# Antibody recognition of a bacterial DUF1488 protein

The antibody Fv covered a composite surface on a bacterial DUF1488 family protein: a loop near the N terminus, the neighbouring strands, and a helical stretch rich in acidic side chains.

Target sequence: MNQGIIFSDLCQWQAESNRLKFMAQQQGVNIPCYVGLQRMQQLSGKVFLEEQEILSLFEQWRFDFEDEAEALIEQECFNDSGEIELPESV

Starting design: VH: QVQLVQSGAEVKKPGSSVKVSCKASGGIFSHFVLHWVRQAPGQGLEWMGEIEVLYDATDYNQRFKGRVTITADESTSTAYMELSSLRSEDTAVYYCARRELQQDSIPFDIWGQGTLVTVSS VL: DIVMTQTPLSLSVTPGQPASISCRSSQSLPNFRGANKLHWYLQKPGQSPQLLIYEASNRFSGVPDRFSGSGSGTDFTLKISRVEAEDVGVYYCMQKFRSPATFGQGTKLEIK

Here is the predicted structure of the unmutated complex.
């Protein structure tokens, strides 16, 4: 039942792991979701991205990232930590 | 129909704190994002911060340098804004405003009536 | 912070005449699939602000069709085709693309 999946508007760039964290919640359970730097490089066509550019790219593609994360949650494609990692390439 | 009703006017001394409440009726409070916006006399609007009730997640305007704390109590459908280390320039009307978390295209569609906080010695 | 600059800061209009208010942002505000993060509010005398236009060009529920918004990038405009007495107040643009959300200085609309 995926109708209960709600995303936070807030996101966090994690420079130490080169990924952007955004949050989903399903049936009261928080599910961290991540999109990596490589995916952002692919979408932008740029090798070097500043944090502000990464945040802007996330906002530009937010709907697509959230749809993809929702699909992965529905398919139960969680990593070993119970989190969702978007693929590095499409 | 969603309504936001705020606590009454307050008079405070410099260096003290104030906690303004914002009680919601109607809607699903856990799905609200509550924002706080202030307006000094004769001045414009200044965004202070927000709380996503569902996530208990906050974002603050850094201009306040950690003096602002925003909380929400789901059991009473009430959000709070606390401003510490008050200064005379904090004299303003403080508004709460609401957005639905799942409706990010329509910001601040419902506003409280405002709470006057006066800081004077 | 993204600075929002409104012009004019004060406007005096004869009833029935048009009015136009400009808002310029210090950074480009992206338009993601029609979802521009620029909004317009009206604060009538003695009242809380109320939403007029969201995402640059969409009228909020109950807003008369004499109000319209347009623009993109850094330049946005609010227009009132025929000003009425009830339109008196201060108009603010606001961006919610990047934290902190910021408002323009306001444009005070008065009736001549």
């Amino acid at each position: 039942m995926n109708q209960g999946i709600i995303f936070s508007d807030l996101c966090q760039w994690q420079a130490e792991s080169n990924r952007l964290k955004f949050m989903a919640q399903q049936q009261g359970v928080n599910i961290p979701c991540y999109v990596g730097l490589q995916r952002m490089q692919q979408l932008s066509g740029k090798v070097f991205l500043e944090e502000q550019e990464i945040l802007s790219l996330f906002e530009q593609w937010r709907f697509d990232f959230e749809d993809e994360a929702e699909a992965l949650i529905e398919q139960e494609c969680f990593n070993d930590s119970g989190e969702i990692e978007l693929p590095e390439s499409v | 129909q969603v309504q936001l009703v705020q606590s009454g006017a307050e008079v405070k001394k410099p260096g003290s704190s104030v906690k303004v409440s914002c009680k919601a009726s109607g809607g699903i409070f856990s799905h609200f994002v509550l924002h706080w916006v202030r307006q000094a006399p004769g001045q414009g609007l200044e965004w202070m911060g927000e709380i996503e009730v569902l996530y208990d997640a906050t974002d603050y305007n850094q201009r306040f340098k950690g003096r602002v704390t925003i909380t929400a109590d789901e059991s009473t459908s009430t959000a709070y804004m606390e401003l510490s280390s008050l200064r005379s320039e904090d004299t303003a009307v403080y508004y709460c405003a609401r957005r639905e978390l799942q409706q990010d295209s329509i910001p601040f569609d419902i506003w409280g009536q405002g709470t006057l906080v006066t800081v004077s010695s | 912070d993204i600075v929002m600059t409104q012009t004019p800061l004060s406007l005096s209009v004869t009833p029935g005449q048009p009015a136009s208010i400009s808002c310029r942002s210090s950074q480009s505000l992206p338009n993601f699939r029609g979802a521009n993060k620029l909004h317009w509010y009206l604060q009538k005398p003695g009242q809380s602000p109320q939403l007029l236009i969201y995402e640059a060009s969409n009228r909020f529920s109950g807003v008369p069709d004499r109000f319209s918004g347009s623009g993109s990038g850094t330049d946005f405009t609010l227009k009132i085709s025929r000003v009425e007495a009830e339109d008196v107040g201060v108009y603010y643009c606001m961006q919610k693309f990047r934290s902190p959300a910021t408002f323009g200085q306001g444009t005070k609309l008065e009736i001549k």

Every structure and effect on binding reported here came from computation rather than experiment. Residues are numbered sequentially along each chain.

At the outset, heavy-chain CDR-H2 lay across the target's loop (I6 to L10) and strands, while heavy-chain R99 formed a salt bridge with target D9. Light-chain residues met the helical stretch at target E59, Q60 and D64.

## Mutant 1

Heavy-chain E52→D / light-chain F32→S was predicted to be damaging, so the start remained the working design. The glutamate had hydrogen-bonded to target S8 and the D9 backbone, and the phenylalanine had rested against target E59 and Q60. Aspartate may have been too short to keep those bonds, but the mutant could not be placed reliably.

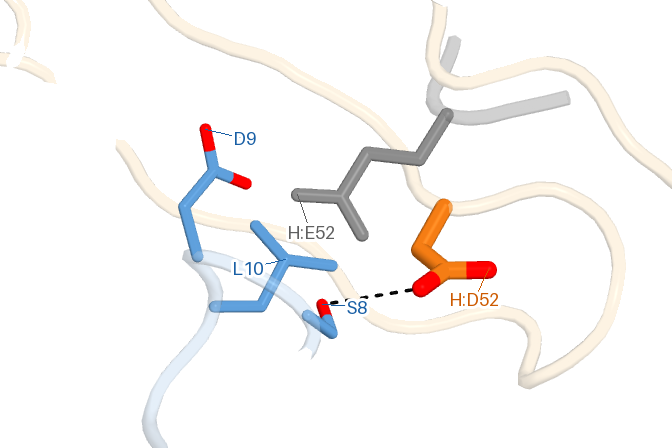
Heavy-chain E52→D, with the old side chain gray, the new one orange, and target S8, D9 and L10 blue. Only one of the repeated predictions is pictured each time, with dashes for its possible hydrogen bonds; the text goes by what most predictions agree on, which may be fewer bonds.

## Mutant 2

Heavy-chain Y55→F was predicted to be highly advantageous and was carried forward. Tyrosine had hydrogen-bonded to the target backbone at I6, S8 and Q25. Phenylalanine gave up those bonds but stayed nestled among target I6, F7, S8, M23, A24 and Q25, while the heavy-chain L54 backbone gained a bond to target Q25. Burying the hydroxyl perhaps cost more than its bonds repaid.

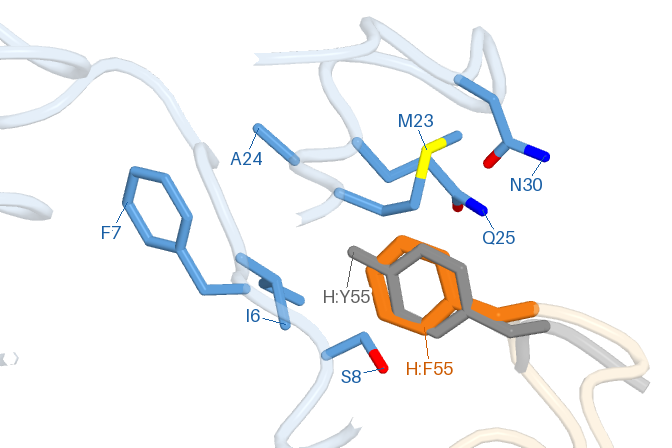
Heavy-chain Y55→F among target I6–S8, M23–Q25 and N30.

## Mutant 3

For heavy-chain F55→Y / light-chain F32→L, the predicted effect was severely damaging. No dependable model of the complex emerged. Restoring the hydroxyl undid the preceding gain and probably explained much of the loss, leaving unclear the effect of replacing the ring beside target E59 and Q60.

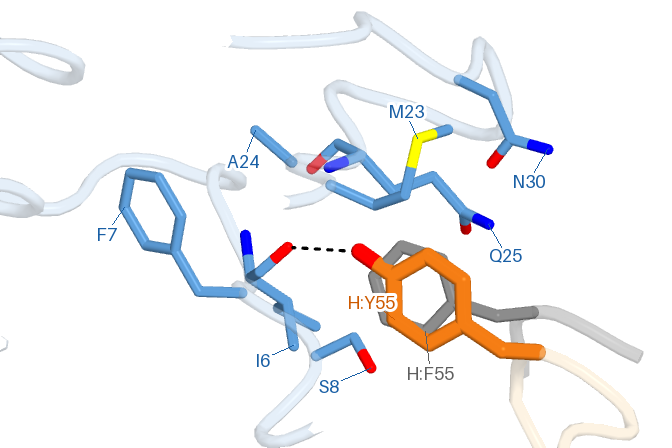
Heavy-chain F55→Y with target I6–S8, M23–Q25 and N30.

## Mutant 4

Heavy-chain L54→Y / light-chain R98→Y was predicted to be very damaging. The heavy-chain tyrosine kept leucine's contacts with target I6 and Q25 and added a hydrogen bond to the latter. The light-chain tyrosine only grazed target Q52 and S56, where arginine had made hydrogen bonds, making this the likelier source of harm.

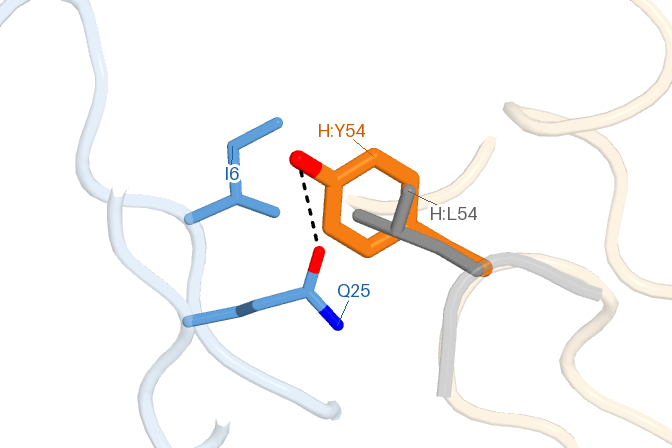
Heavy-chain L54→Y beside target I6 and Q25.

## Mutant 5

Combining heavy-chain L54→F / light-chain F97→L was strongly damaging in the prediction. The new phenylalanine preserved contacts with target I6 and Q25, whereas the new leucine lost a faint contact with target S56. Elsewhere, light-chain R33 lost its salt bridge to target D64, which may have mattered more than either local difference.

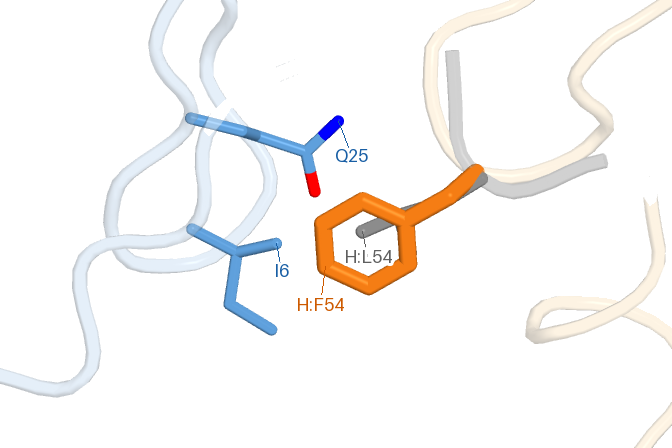
Heavy-chain L54→F next to target I6 and Q25.

## Mutant 6

Heavy-chain L54→T / light-chain F32→N was predicted to be tolerated, a neutral result that left the working design unchanged. Threonine retained contact with target I6 and the backbone bond to Q25, but no longer packed against the latter. Asparagine exchanged the ring's packing for contact with target W61 and hydrogen bonds to D64 and the Q60 backbone. Gains and losses may have cancelled.

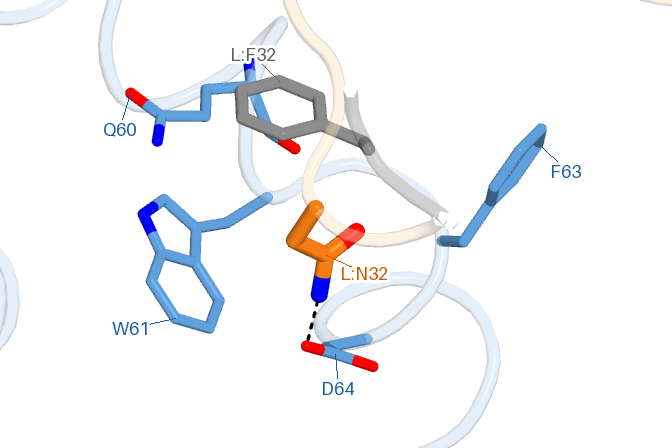
Light-chain F32→N near target Q60, W61, F63 and D64, with the old binder superimposed on the new pose.

## Mutant 7

The single change heavy-chain A57→E was predicted to be damaging. Alanine had only brushed target L10, whereas glutamate hydrogen-bonded to target S8. The contacts did not explain the loss, although extra negative charge near target D9 might have contributed.

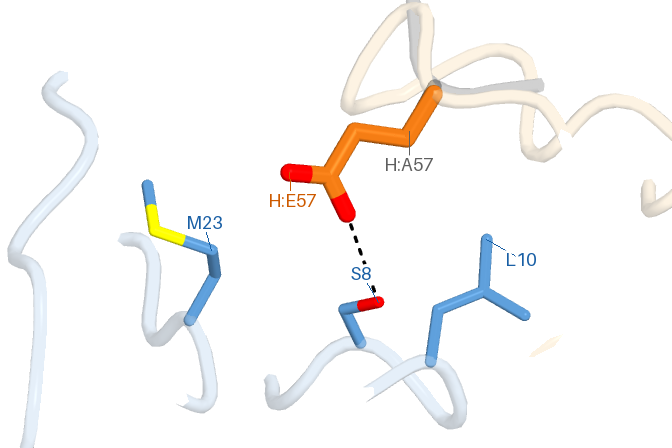
Heavy-chain A57→E with target S8, L10 and M23.

## Mutant 8

Heavy-chain F55→S / L101→H had a severely damaging predicted effect, and the mutant's position on the target was uncertain. The leucine had merely skimmed the target loop, while the phenylalanine had spanned loop and strand. Removing that ring was the more plausible cause.

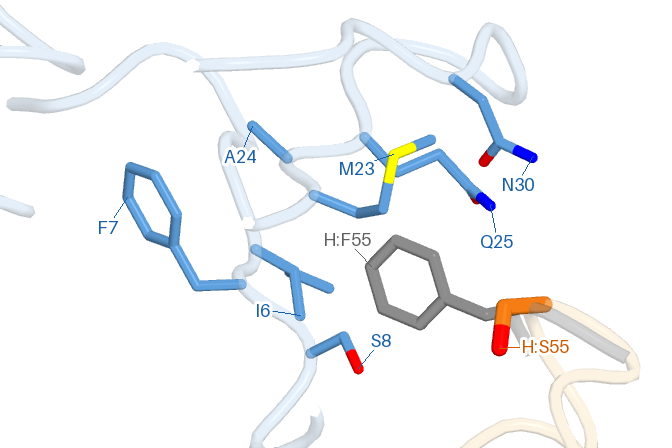
Heavy-chain F55→S overlaid on the earlier pose, with target I6–S8, M23–Q25 and N30.

## Mutant 9

Heavy-chain E52→M / D59→Y was predicted to be highly damaging. Methionine could not reproduce glutamate's hydrogen bonds to the target loop, and tyrosine may have crowded target L10, which aspartate had touched. Without a trustworthy structure, both explanations remained tentative.

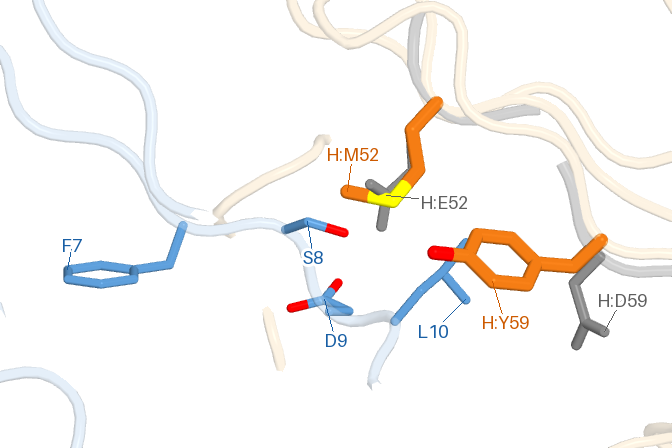
Heavy-chain E52→M / D59→Y overlaid on the earlier pose, with target F7–L10.

## Mutant 10

With heavy-chain A57→P / Q102→W, the prediction was of a very damaging effect. The original residues had lain beside target L10 and I6, respectively. Proline might have distorted CDR-H2, or tryptophan might have been too bulky, but no reliable complex was obtained.

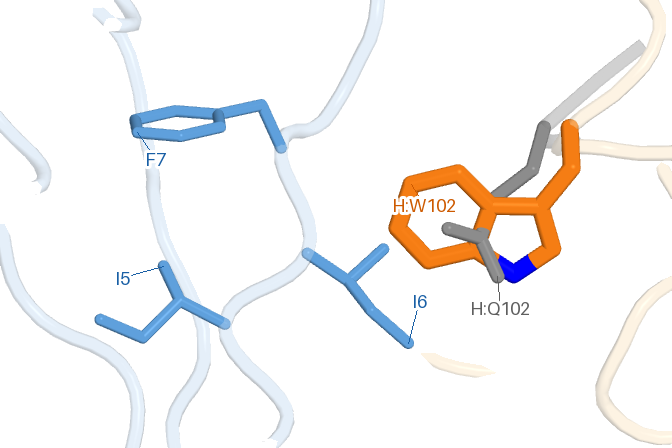
Heavy-chain Q102→W overlaid on the earlier pose, with target I5, I6 and F7.

## Mutant 11

Heavy-chain L54→Q / F55→S was predicted to be strongly damaging. Both hydrophobic residues had covered target I6 and Q25. Polar replacements presumably stripped away that cover, although their arrangement could not be established.

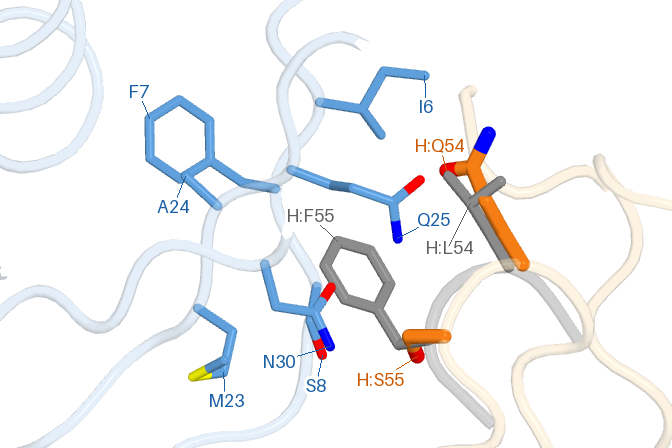
Heavy-chain L54→Q / F55→S overlaid on the earlier pose, with target I6–S8, M23–Q25 and N30.

## Mutant 12

Heavy-chain D104→R / light-chain F32→S was predicted to be advantageous, and both changes entered the working design. Aspartate had made no lasting contact; arginine formed salt bridges with target D9 and E66 and leaned on F63, despite the nearby positive charge of target R62.

Serine traded packing against target E59 and Q60 for contact with W61 and hydrogen bonds to D64 and the Q60 backbone. Light-chain R33 also gained a salt bridge to target D67. A better match to the acidic surface probably helped, though neither change was tested alone.

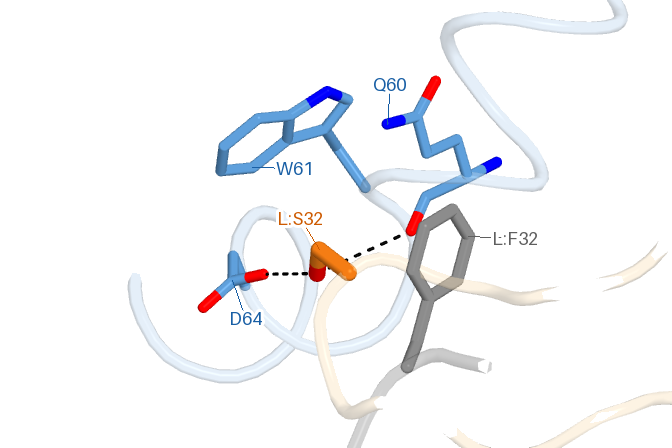
Light-chain F32→S near target Q60, W61 and D64, with the old binder superimposed on the new pose.

## Mutant 13

The pair heavy-chain R99→K / light-chain P30→L was advantageous in the prediction and was retained. Lysine kept the salt bridge to target D9, and leucine, like proline, scarcely reached target Q60. The benefit may have been indirect, since light-chain Q27 gained a hydrogen bond to target S56, and light-chain R33 gained one to the target F63 backbone.

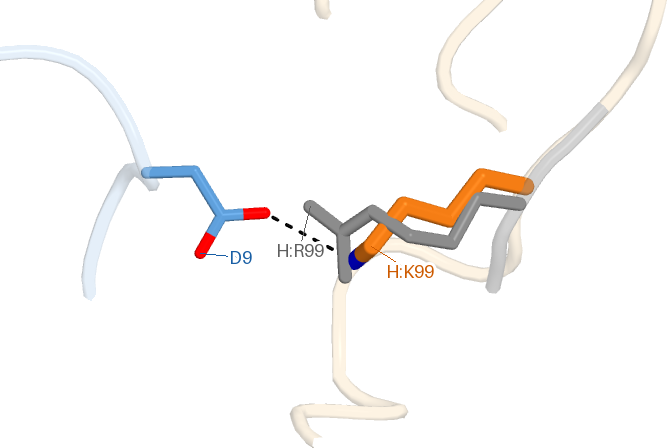
Heavy-chain R99→K beside target D9.

## Mutant 14

Heavy-chain F55→S / L101→H, now made in the updated working design, was predicted to be severely damaging. It removed both the ring between the target's loop and strand and a leucine resting on target I6. As in mutant 8, no convincing placement resulted, suggesting that the newer polar contacts could not compensate.

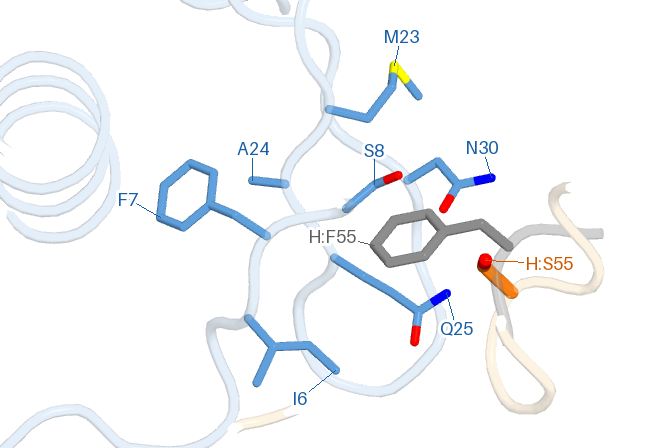
Heavy-chain F55→S among target I6–S8, M23–Q25 and N30.

## Mutant 15

Heavy-chain Q102→L / light-chain N31→L was predicted to be tolerated, made little difference, and was not kept. The leucines preserved the respective contacts with target I6 and Q60, and the light-chain one also reached target F63. Possibly offsetting this, heavy-chain L101 lost its packing against target I6, and light-chain R33 its bond to the target F63 backbone.

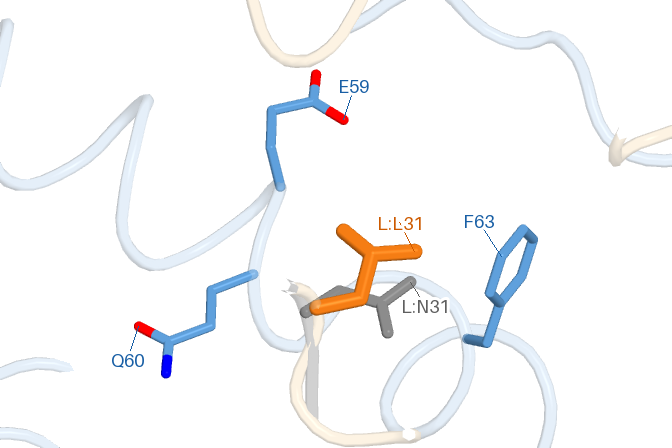
Light-chain N31→L with target E59, Q60 and F63.

## Mutant 16

For heavy-chain K99→Q / light-chain R98→W, the predicted outcome was highly damaging. Glutamine lost the salt bridge to target D9, and tryptophan lay against target S56 and E59 without arginine's hydrogen bonds to S56 and the Q52 backbone. Light-chain K96 paired with target D9 instead, apparently too little to offset removing positive charges from an acidic interface.

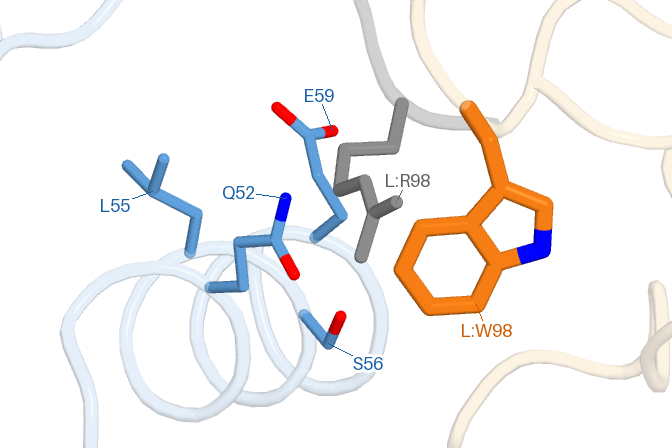
Light-chain R98→W with target Q52, L55, S56 and E59.

## Mutant 17

Heavy-chain E52→H alone was predicted to be very damaging. Histidine touched target D9 and L10 but lost the hydrogen bonds to S8 and the D9 backbone. Heavy-chain K99 and R104 also lost their salt bridges to target D9. Glutamate thus seemed to position the target loop, despite lying near a like charge.

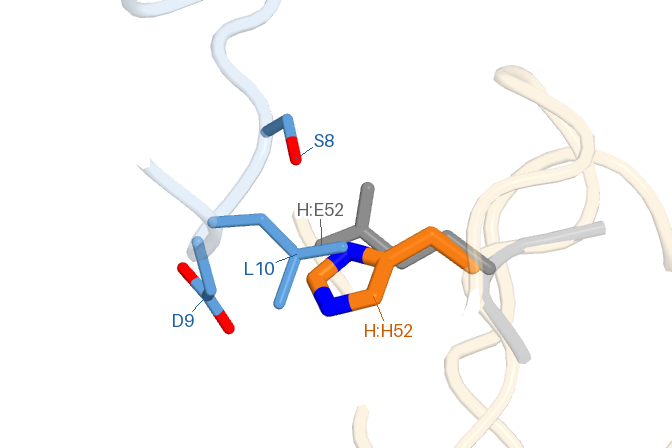
Heavy-chain E52→H beside target S8, D9 and L10.

## What the target asked of a binder

Mutant 13 was the best design overall, with predicted binding far better than at the start. It carried heavy-chain Y55→F / R99→K / D104→R and light-chain P30→L / F32→S.

Final design: VH: QVQLVQSGAEVKKPGSSVKVSCKASGGIFSHFVLHWVRQAPGQGLEWMGEIEVLFDATDYNQRFKGRVTITADESTSTAYMELSSLRSEDTAVYYCARKELQQRSIPFDIWGQGTLVTVSS VL: DIVMTQTPLSLSVTPGQPASISCRSSQSLLNSRGANKLHWYLQKPGQSPQLLIYEASNRFSGVPDRFSGSGSGTDFTLKISRVEAEDVGVYYCMQKFRSPATFGQGTKLEIK

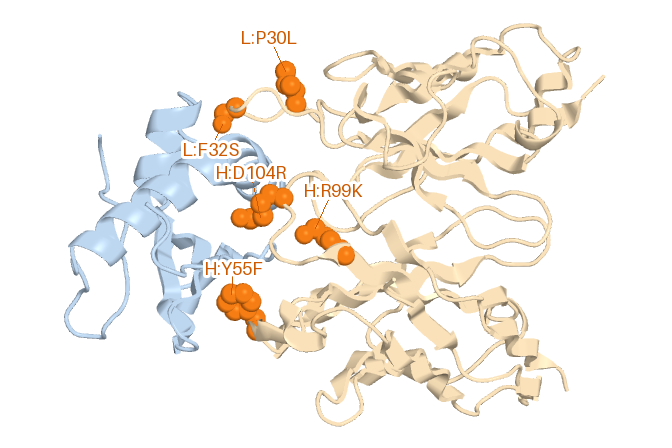
The final complex, with the target pale blue, the binder pale orange, and side chains differing from the start as orange spheres.

At the target's loop and strands, the predictions favored phenylalanine at heavy-chain 55 and a hydrogen-bonding glutamate at heavy-chain 52, both supported by single changes. Paired changes suggested positive side chains at heavy-chain 99 and 104 facing target D9, and leucine or threonine at heavy-chain 54. Along the helical stretch, the favored arrangement combined a small polar residue at light-chain 32 with light-chain R33 at target D64 and D67, and light-chain R98 at target Q52 and S56.

The predictions argued against tyrosine at heavy-chain 55, glutamate at heavy-chain 57, and replacing heavy-chain E52. Less directly, they disfavored serine at heavy-chain 55 and aromatic rings at heavy-chain 54 or light-chain 98. Overall, they favored a compact hydrophobic anchor between loop and strand, with positive and polar partners for the acidic surface alongside.